# Side-chain swaps in a minibinder against a TfoX N-terminal domain protein

The target is a TfoX N-terminal domain-containing protein from the Asgard group.

Target sequence: MSTEEYWLKIKEYFLKMRDVQKQGESLKIKKKMFAMLNKEGNFVIKLPKDRVNELLRIKEGKPYDPGNGKIMKEWVIIPVEFSDKWINYTKEAKKFAESLIK

Starting binder sequence: GDTFLELARDIDRFAPGEGAELARRLVIIAYEDGDMSYDNRIEMMAEFLMEQVPNITEDQAEKIRKRVLRYVASQ

A model of the two together, with the target as the first chain:
Amino acid sequence: MSTEEYWLKIKEYFLKMRDVQKQGESLKIKKKMFAMLNKEGNFVIKLPKDRVNELLRIKEGKPYDPGNGKIMKEWVIIPVEFSDKWINYTKEAKKFAESLIK
Amino acid sequence: GDTFLELARDIDRFAPGEGAELARRLVIIAYEDGDMSYDNRIEMMAEFLMEQVPNITEDQAEKIRKRVLRYVASQ
């Protein structure tokens, strides 16, 4: 199954939730984006810095650069070979986004 | 018109000494992520600012974002 097909499943799962909105190829709660498919076709999610570092260390995540040479500390690519974990990682991302809402 | 120097000066008000560097980085996000939806570019510029500028508020990040997009649109 391709990255695009898995991304459709992520959107279907999370858009059933009343507080989740789609904007372009991203998922948001209120004003906080927590997941997206980027222009390179990568699945990218927002997580706390320490969690991002953990995923990079265990090689279940890859660094995310928005194209300007700077690695984002709270965003991480989840490779398609870990697509069976995308729903659960995205639940973590949604919880992190919830914690940023005031 | 709107010049890069003017953009850099406007950003420098929020991040003294870093205006030109931030302007370069943000303009790249606005152009290099052009294949992302327009909304993703807007949000990623804000996310970048929140990580790079200590104590920036979301309102300040939104003002910078809009300023960058105005500059980009004028080119």
């Amino acid at each position: 199954m391709s990255t695009e097909e898995y991304w459709l499943k992520i959107k279907e799962y999370f858009l059933k939730m009343r507080d989740v909105q789609k904007q372009g190829e991203s998922l948001k709660i209120k004003k906080k984006m927590f997941a997206m498919l980027n222009k390179e076709g990568n699945f990218v999610i927002k997580l706390p810095k320490d969690r991002v570092n953990e995923l990079l260390r265990i090689k279940e995540g890859k660094p995310y650069d928005p194209g300007n040479g700077k690695i984002m500390k709270e965003w991480v690519i989840i490779p398609v070979e870990f697509s069976d974990k995308w729903i659960n990682y995205t639940k973590e991302a949604k919880k992190f986004a919830e914690s940023l809402i005031k | 018109g709107d010049t890069f120097l003017e953009l850099a000066r406007d950003i420098d008000r929020f991040a003294p000494g870093e205006g030109a560097e931030l302007a370069r980085r943000l303009v790249i996000i606005a152009y290099e992520d052009g294949d992302m939806s327009y909304d993703n570019r807007i949000e990623m510029m804000a996310e970048f600012l929140m990580e790079q500028v200590p104590n920036i508020t979301e309102d300040q990040a939104e003002k910078i974002r809009k300023r960058v997009l105005r500059y980009v649109a004028s080119q």

All structures here are computed, and each swap's effect is judged from a prediction of the interface, with nothing measured experimentally.

## I29E and N40D

Binder I29, on helix 2, rests against target P66 and N68. Binder N40, on helix 3, hydrogen-bonds to target S26 and touches M33. With both made acidic, predicted binding is far weaker, and the starting design remains the parent sequence.

The mutant cannot be placed reliably on the target. Burying a charge without a partner is a plausible cost, but either swap could be responsible.

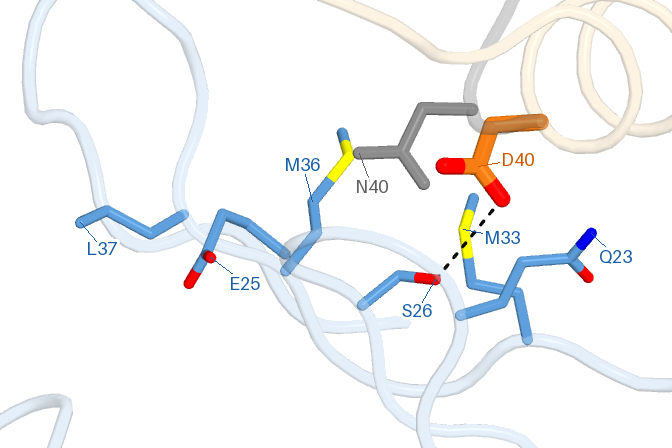
N40D near target Q23, S26 and M33, with the old side chain gray, the new one orange and target residues blue. Each close-up shows one of several predicted models, with close polar atoms joined by dashes; the text goes by what most predictions agree on, which may be fewer bonds.

## E32W and E43V

This mutant replaces two binder glutamates: E32, which forms a salt bridge with target K39, and E43, which pairs with target K28 and lies against M33. Predicted affinity decreases sharply, so neither swap is kept.

No dependable complex emerges. Removing two negative charges beside a lysine-rich surface may matter, though the pair does not separate their effects.

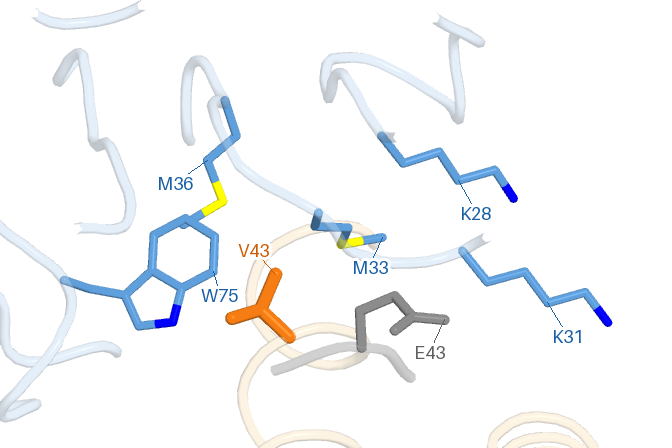
E43V beside target K28, K31 and M33.

## R25L and E47D

Binder R25 hydrogen-bonds with target N68 and lies against K70, close to its positive charge. Binder E47 touches target K46 and W75, making a salt bridge and a hydrogen bond, respectively. Predicted binding is stronger, and both swaps enter the parent sequence.

L25 still touches N68 and K70 and keeps the hydrogen bond from its own backbone to N68. The shorter D47 preserves both polar links. Relief of repulsion from K70 is a reasonable explanation, but neither swap can take the credit alone.

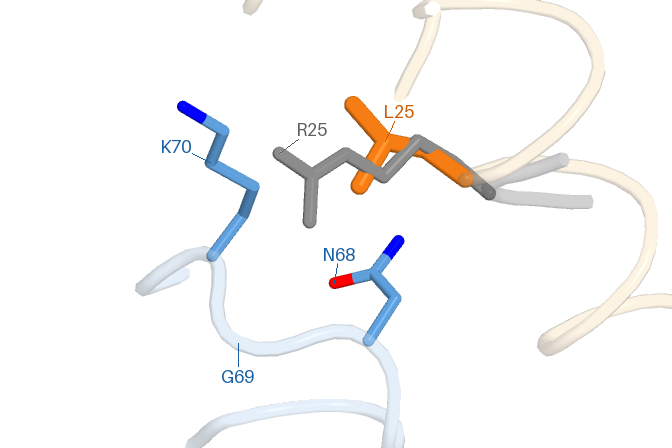
R25L beside target N68, G69 and K70.

## L25F and E43V

Binder L25 sits against target N68 and K70, while binder E43 pairs with target K28, touches K32 and M33, and hydrogen-bonds to the M33 backbone. Phenylalanine and valine at these positions bring a large decrease in predicted affinity, and the parent sequence stands.

The binder shifts. F25 meets target P66, G67 and N68 without the backbone hydrogen bond, and V43 touches target Q23 and M33 with no polar links. Both the bulky ring and the missing carboxylate could contribute.

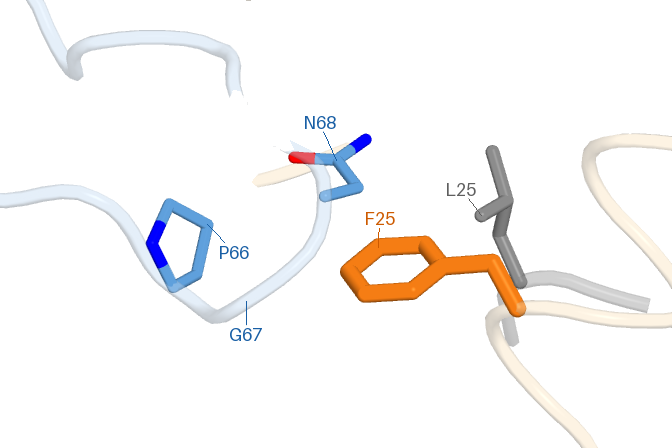
L25F near target P66, G67 and N68, with the old binder overlaid on the new pose.

## E32A

In the current parent sequence, binder E32 has no consistent partner on the target. Trimming it to alanine leaves predicted binding about the same, and the swap is not adopted.

A32 makes no lasting contact either, suggesting that the earlier salt bridge to target K39 is dispensable.

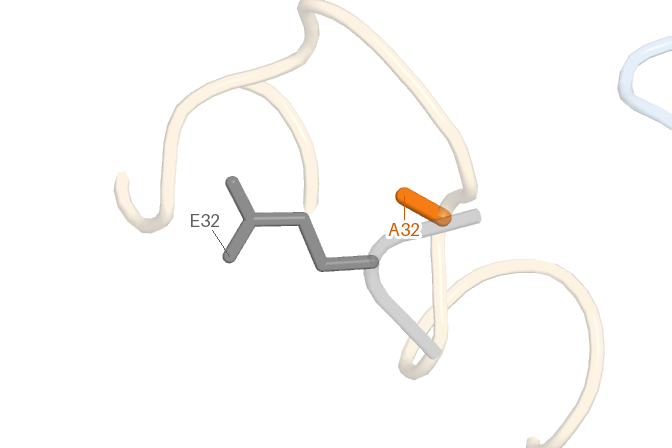
E32A, with no target residue near enough to draw.

## F48M

Binder F48, on helix 3, lays its ring against target K70 and M72. With methionine here, predicted binding is weaker, so phenylalanine stays.

M48 touches target P66 and M72, and the binder moves. Although binder Q52 gains a hydrogen bond to target N68, binder L25 loses its own, along with its K70 contact. The rigid ring probably seats the helices better than a flexible chain does.

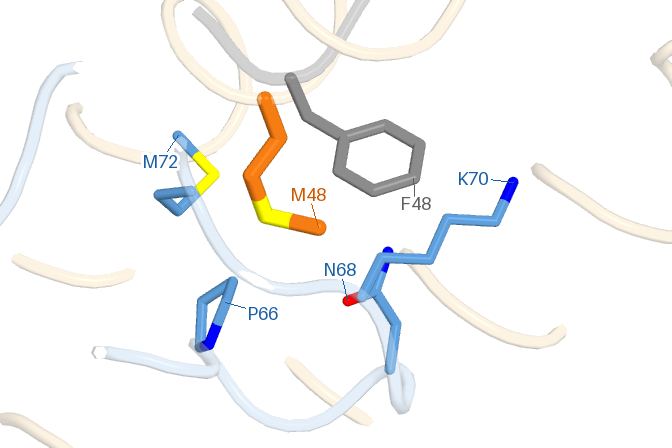
F48M among target P66, N68, K70 and M72.

## M44F and E51H

Binder M44 nestles among target Y64, P66, M72 and W75. Binder E51 lies along target M72 and K73 and hydrogen-bonds to the backbone of K73 and E74. Predicted affinity decreases steeply for the double mutant, which is set aside.

Its placement is too uncertain to read contacts from. Phenylalanine may crowd the hydrophobic patch, while histidine may fail to reach the target backbone.

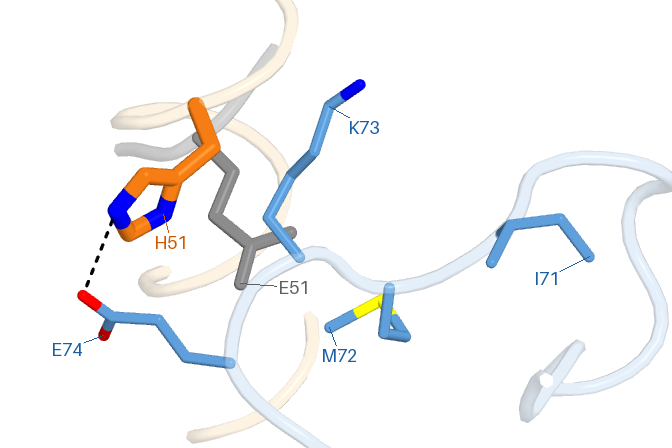
E51H, from the double mutant, near target M72, K73 and E74.

## E51H

Here histidine replaces binder E51, the partner of the target's K73 and E74 backbone, while binder M44 is left alone. The result is weaker predicted binding, and E51 is retained.

H51 touches and hydrogen-bonds to target E74 but loses M72 and K73. Glutamate's hold on the backbone apparently outweighs its repulsion from E74. The milder loss here also suggests that M44F adds harm in the double mutant.

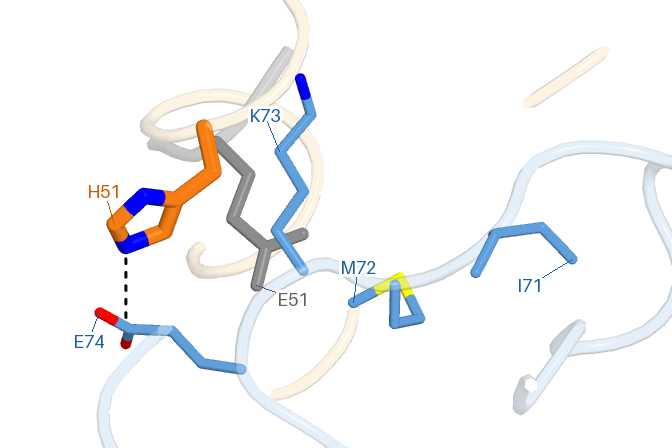
E51H alone, beside target I71, M72, K73 and E74.

## L25T

Threonine replaces binder L25, which contacts target N68 and K70. Predicted binding becomes much weaker, so leucine remains.

No trustworthy arrangement is found for the complex. Arginine and leucine both reach along this target loop, whereas threonine may be too short. It also branches at the beta carbon, next to the backbone, which tends to suit helices poorly.

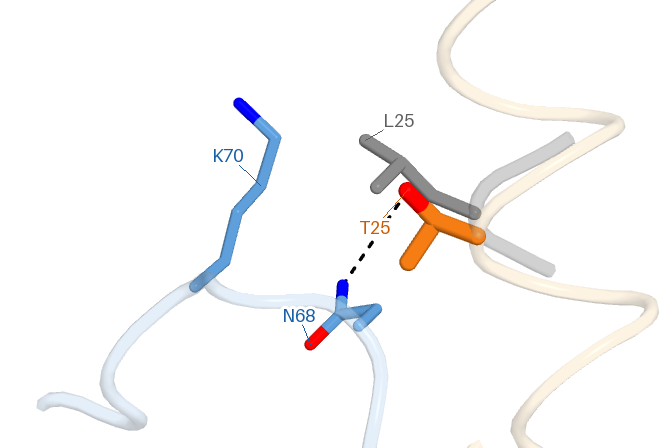
L25T next to target N68 and K70.

## E43N

Binder E43, which engages target K28, K32 and M33, becomes asparagine. This single swap greatly decreases predicted affinity and is dropped.

The mutant has no well-defined position on the target. Asparagine is polar but shorter and uncharged, so this site probably depends on glutamate's reach, its charge, or both.

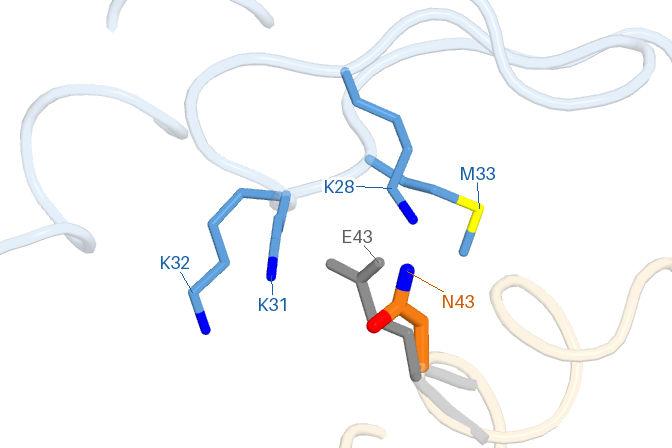
E43N near target K28, K32 and M33, with the mutant overlaid on the parent's pose.

## M44I

Isoleucine takes the place of binder M44 in the patch formed by target Y64, P66, M72 and W75. Predicted affinity is essentially unchanged, and the parent sequence keeps methionine.

I44 contacts target M33 and W75, so the patch seems to accept another aliphatic side chain of similar size. Binder E43 also loses its salt bridge to target K28, hinting that this pairing alone does not explain the glutamate's value.

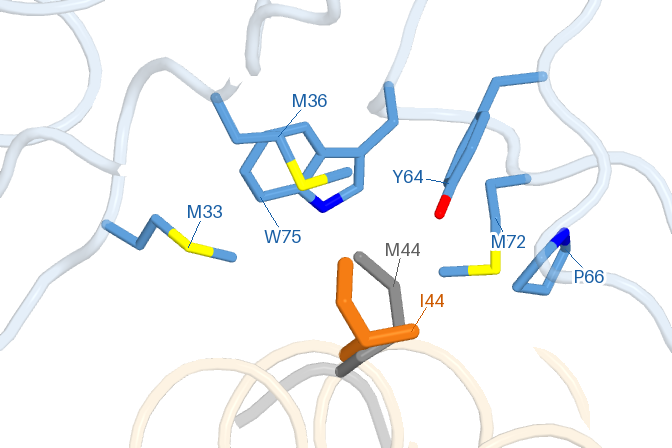
M44I among target M33, Y64, P66, M72 and W75.

## D47I and E51Q

Binder D47 pairs with target K46 and hydrogen-bonds to W75, while binder E51 holds the target backbone at K73 and E74. Replacing both acids makes predicted binding far weaker, and neither swap goes forward.

The new contacts cannot be assigned with confidence. Isoleucine can make neither of aspartate's polar links, whereas glutamine can still hydrogen-bond. That makes D47I the likelier cause, although it is not tested alone.

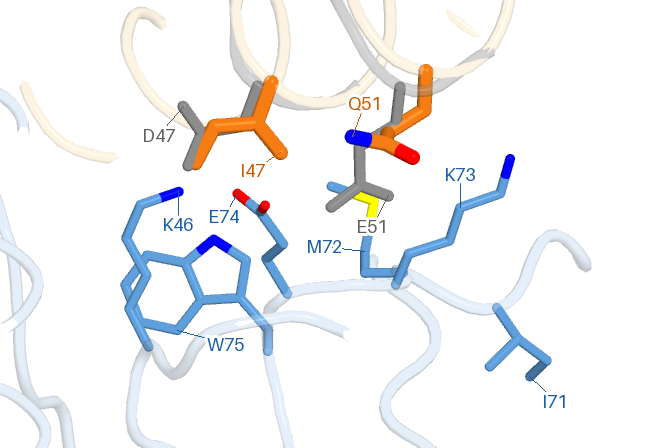
D47I and E51Q near target K46, K73, E74 and W75, with the mutant overlaid on the parent's pose.

## R65I

Binder R65, on helix 4, makes no persistent contact with the target. When it becomes isoleucine, predicted affinity increases, and the swap joins the parent sequence.

I65 also lacks a target partner, so direct contacts do not explain the gain. Among several changes elsewhere, binder E58 regains a salt bridge with target K32, and binder M44 reaches target M36. A subtle adjustment of the helices is one possibility.

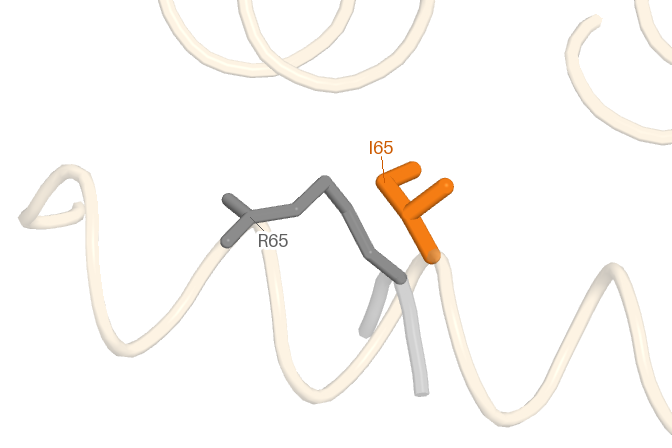
R65I, with no target residue within drawing distance.

## D35L and E43P

Binder D35, in a loop, only grazes target K39. Binder E43 now touches target K32 and M33 and hydrogen-bonds to the M33 backbone. Much weaker predicted binding follows the two swaps, leaving the parent sequence as it is.

Neither new residue holds a contact with the target. Proline lacks the carboxylate and tends to disrupt helices, making it the main suspect, though D35L may contribute.

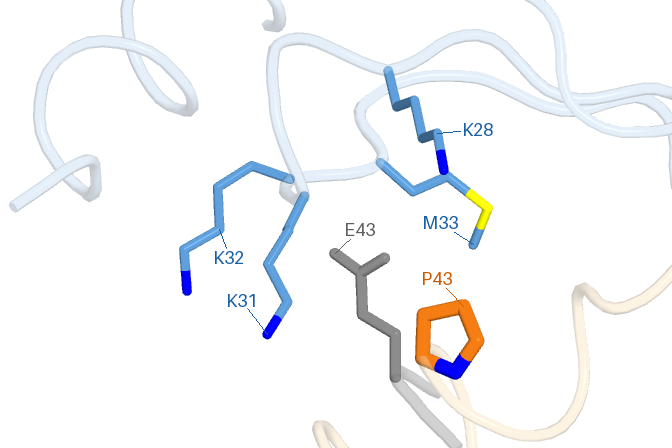
E43P beside target K28, K31, K32 and M33.

## D33I

Binder D33, on helix 2, makes only glancing contact with target K39. Isoleucine here gives stronger predicted binding and is carried forward.

I33 just brushes target Y64 and P66, and the binder's M36 gains contact with the target's M36. A nonpolar residue may suit the rim of this hydrophobic patch better than a charged one, but such light contacts leave the reason uncertain.

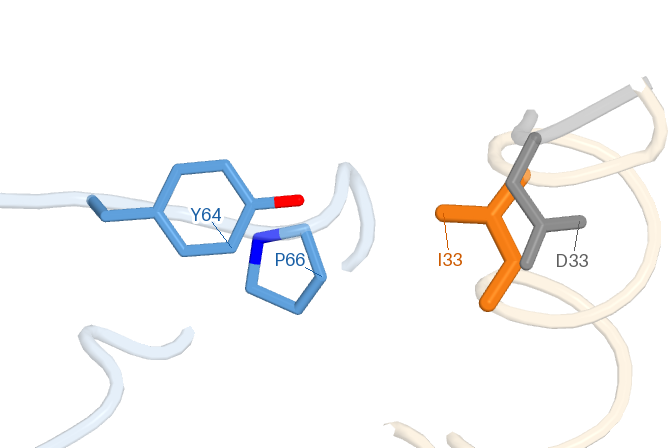
D33I near target Y64 and P66.

## E32W

In this parent sequence, binder E32 makes a salt bridge and a backbone hydrogen bond with target K39, touches G67 and sits near the like-charged E40. Tryptophan makes no appreciable difference to predicted affinity, so glutamate stays.

W32 keeps the backbone bond and spreads across target K39, E40, P66 and G67. As with alanine, the side chain seems to matter little. This points to E43V as the problem in the earlier E32W and E43V pair, although the parent sequence differs.

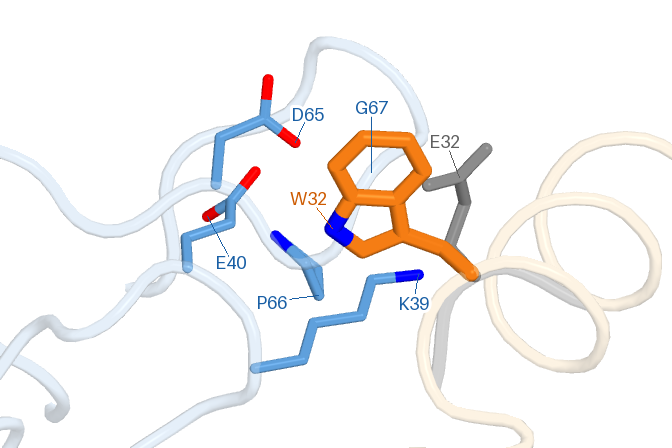
E32W among target K39, E40, P66 and G67.

## What this target wants from a binder

The best design carries R25L, D33I, E47D and R65I, and its predicted binding is far stronger than that of the starting design.

Final binder sequence: GDTFLELARDIDRFAPGEGAELARLLVIIAYEIGDMSYDNRIEMMADFLMEQVPNITEDQAEKIIKRVLRYVASQ

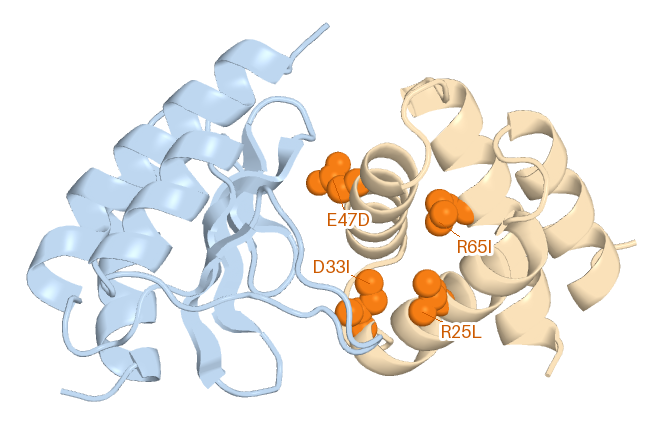
The final complex, with the target pale blue, the binder pale orange and side chains that differ from the start as orange spheres.

Binder helix 3 carries most of the modelled interface. The predictions favor acids at three of its positions: E43 by target K32 and M33, D47 at target K46 and W75, and E51 at the target K73 backbone. Between them, they favor methionine or isoleucine at 44 against target W75, and phenylalanine at 48 against target K70 and M72.

On helix 2, they favor leucine at 25 beside target N68 and K70, and isoleucine over aspartate at 33. Position 32 tolerates small, large and acidic side chains. Away from the interface, isoleucine is preferred to arginine at 65. Binder I29 and N40 appear worth keeping, though they are only changed together.

The predictions argue against replacing binder E43, and against threonine at 25, methionine at 48 or histidine at 51. With less certainty, because the swaps come in pairs, they also disfavor acids at 29 and 40, phenylalanine at 25 or 44, and a nonpolar residue at 47.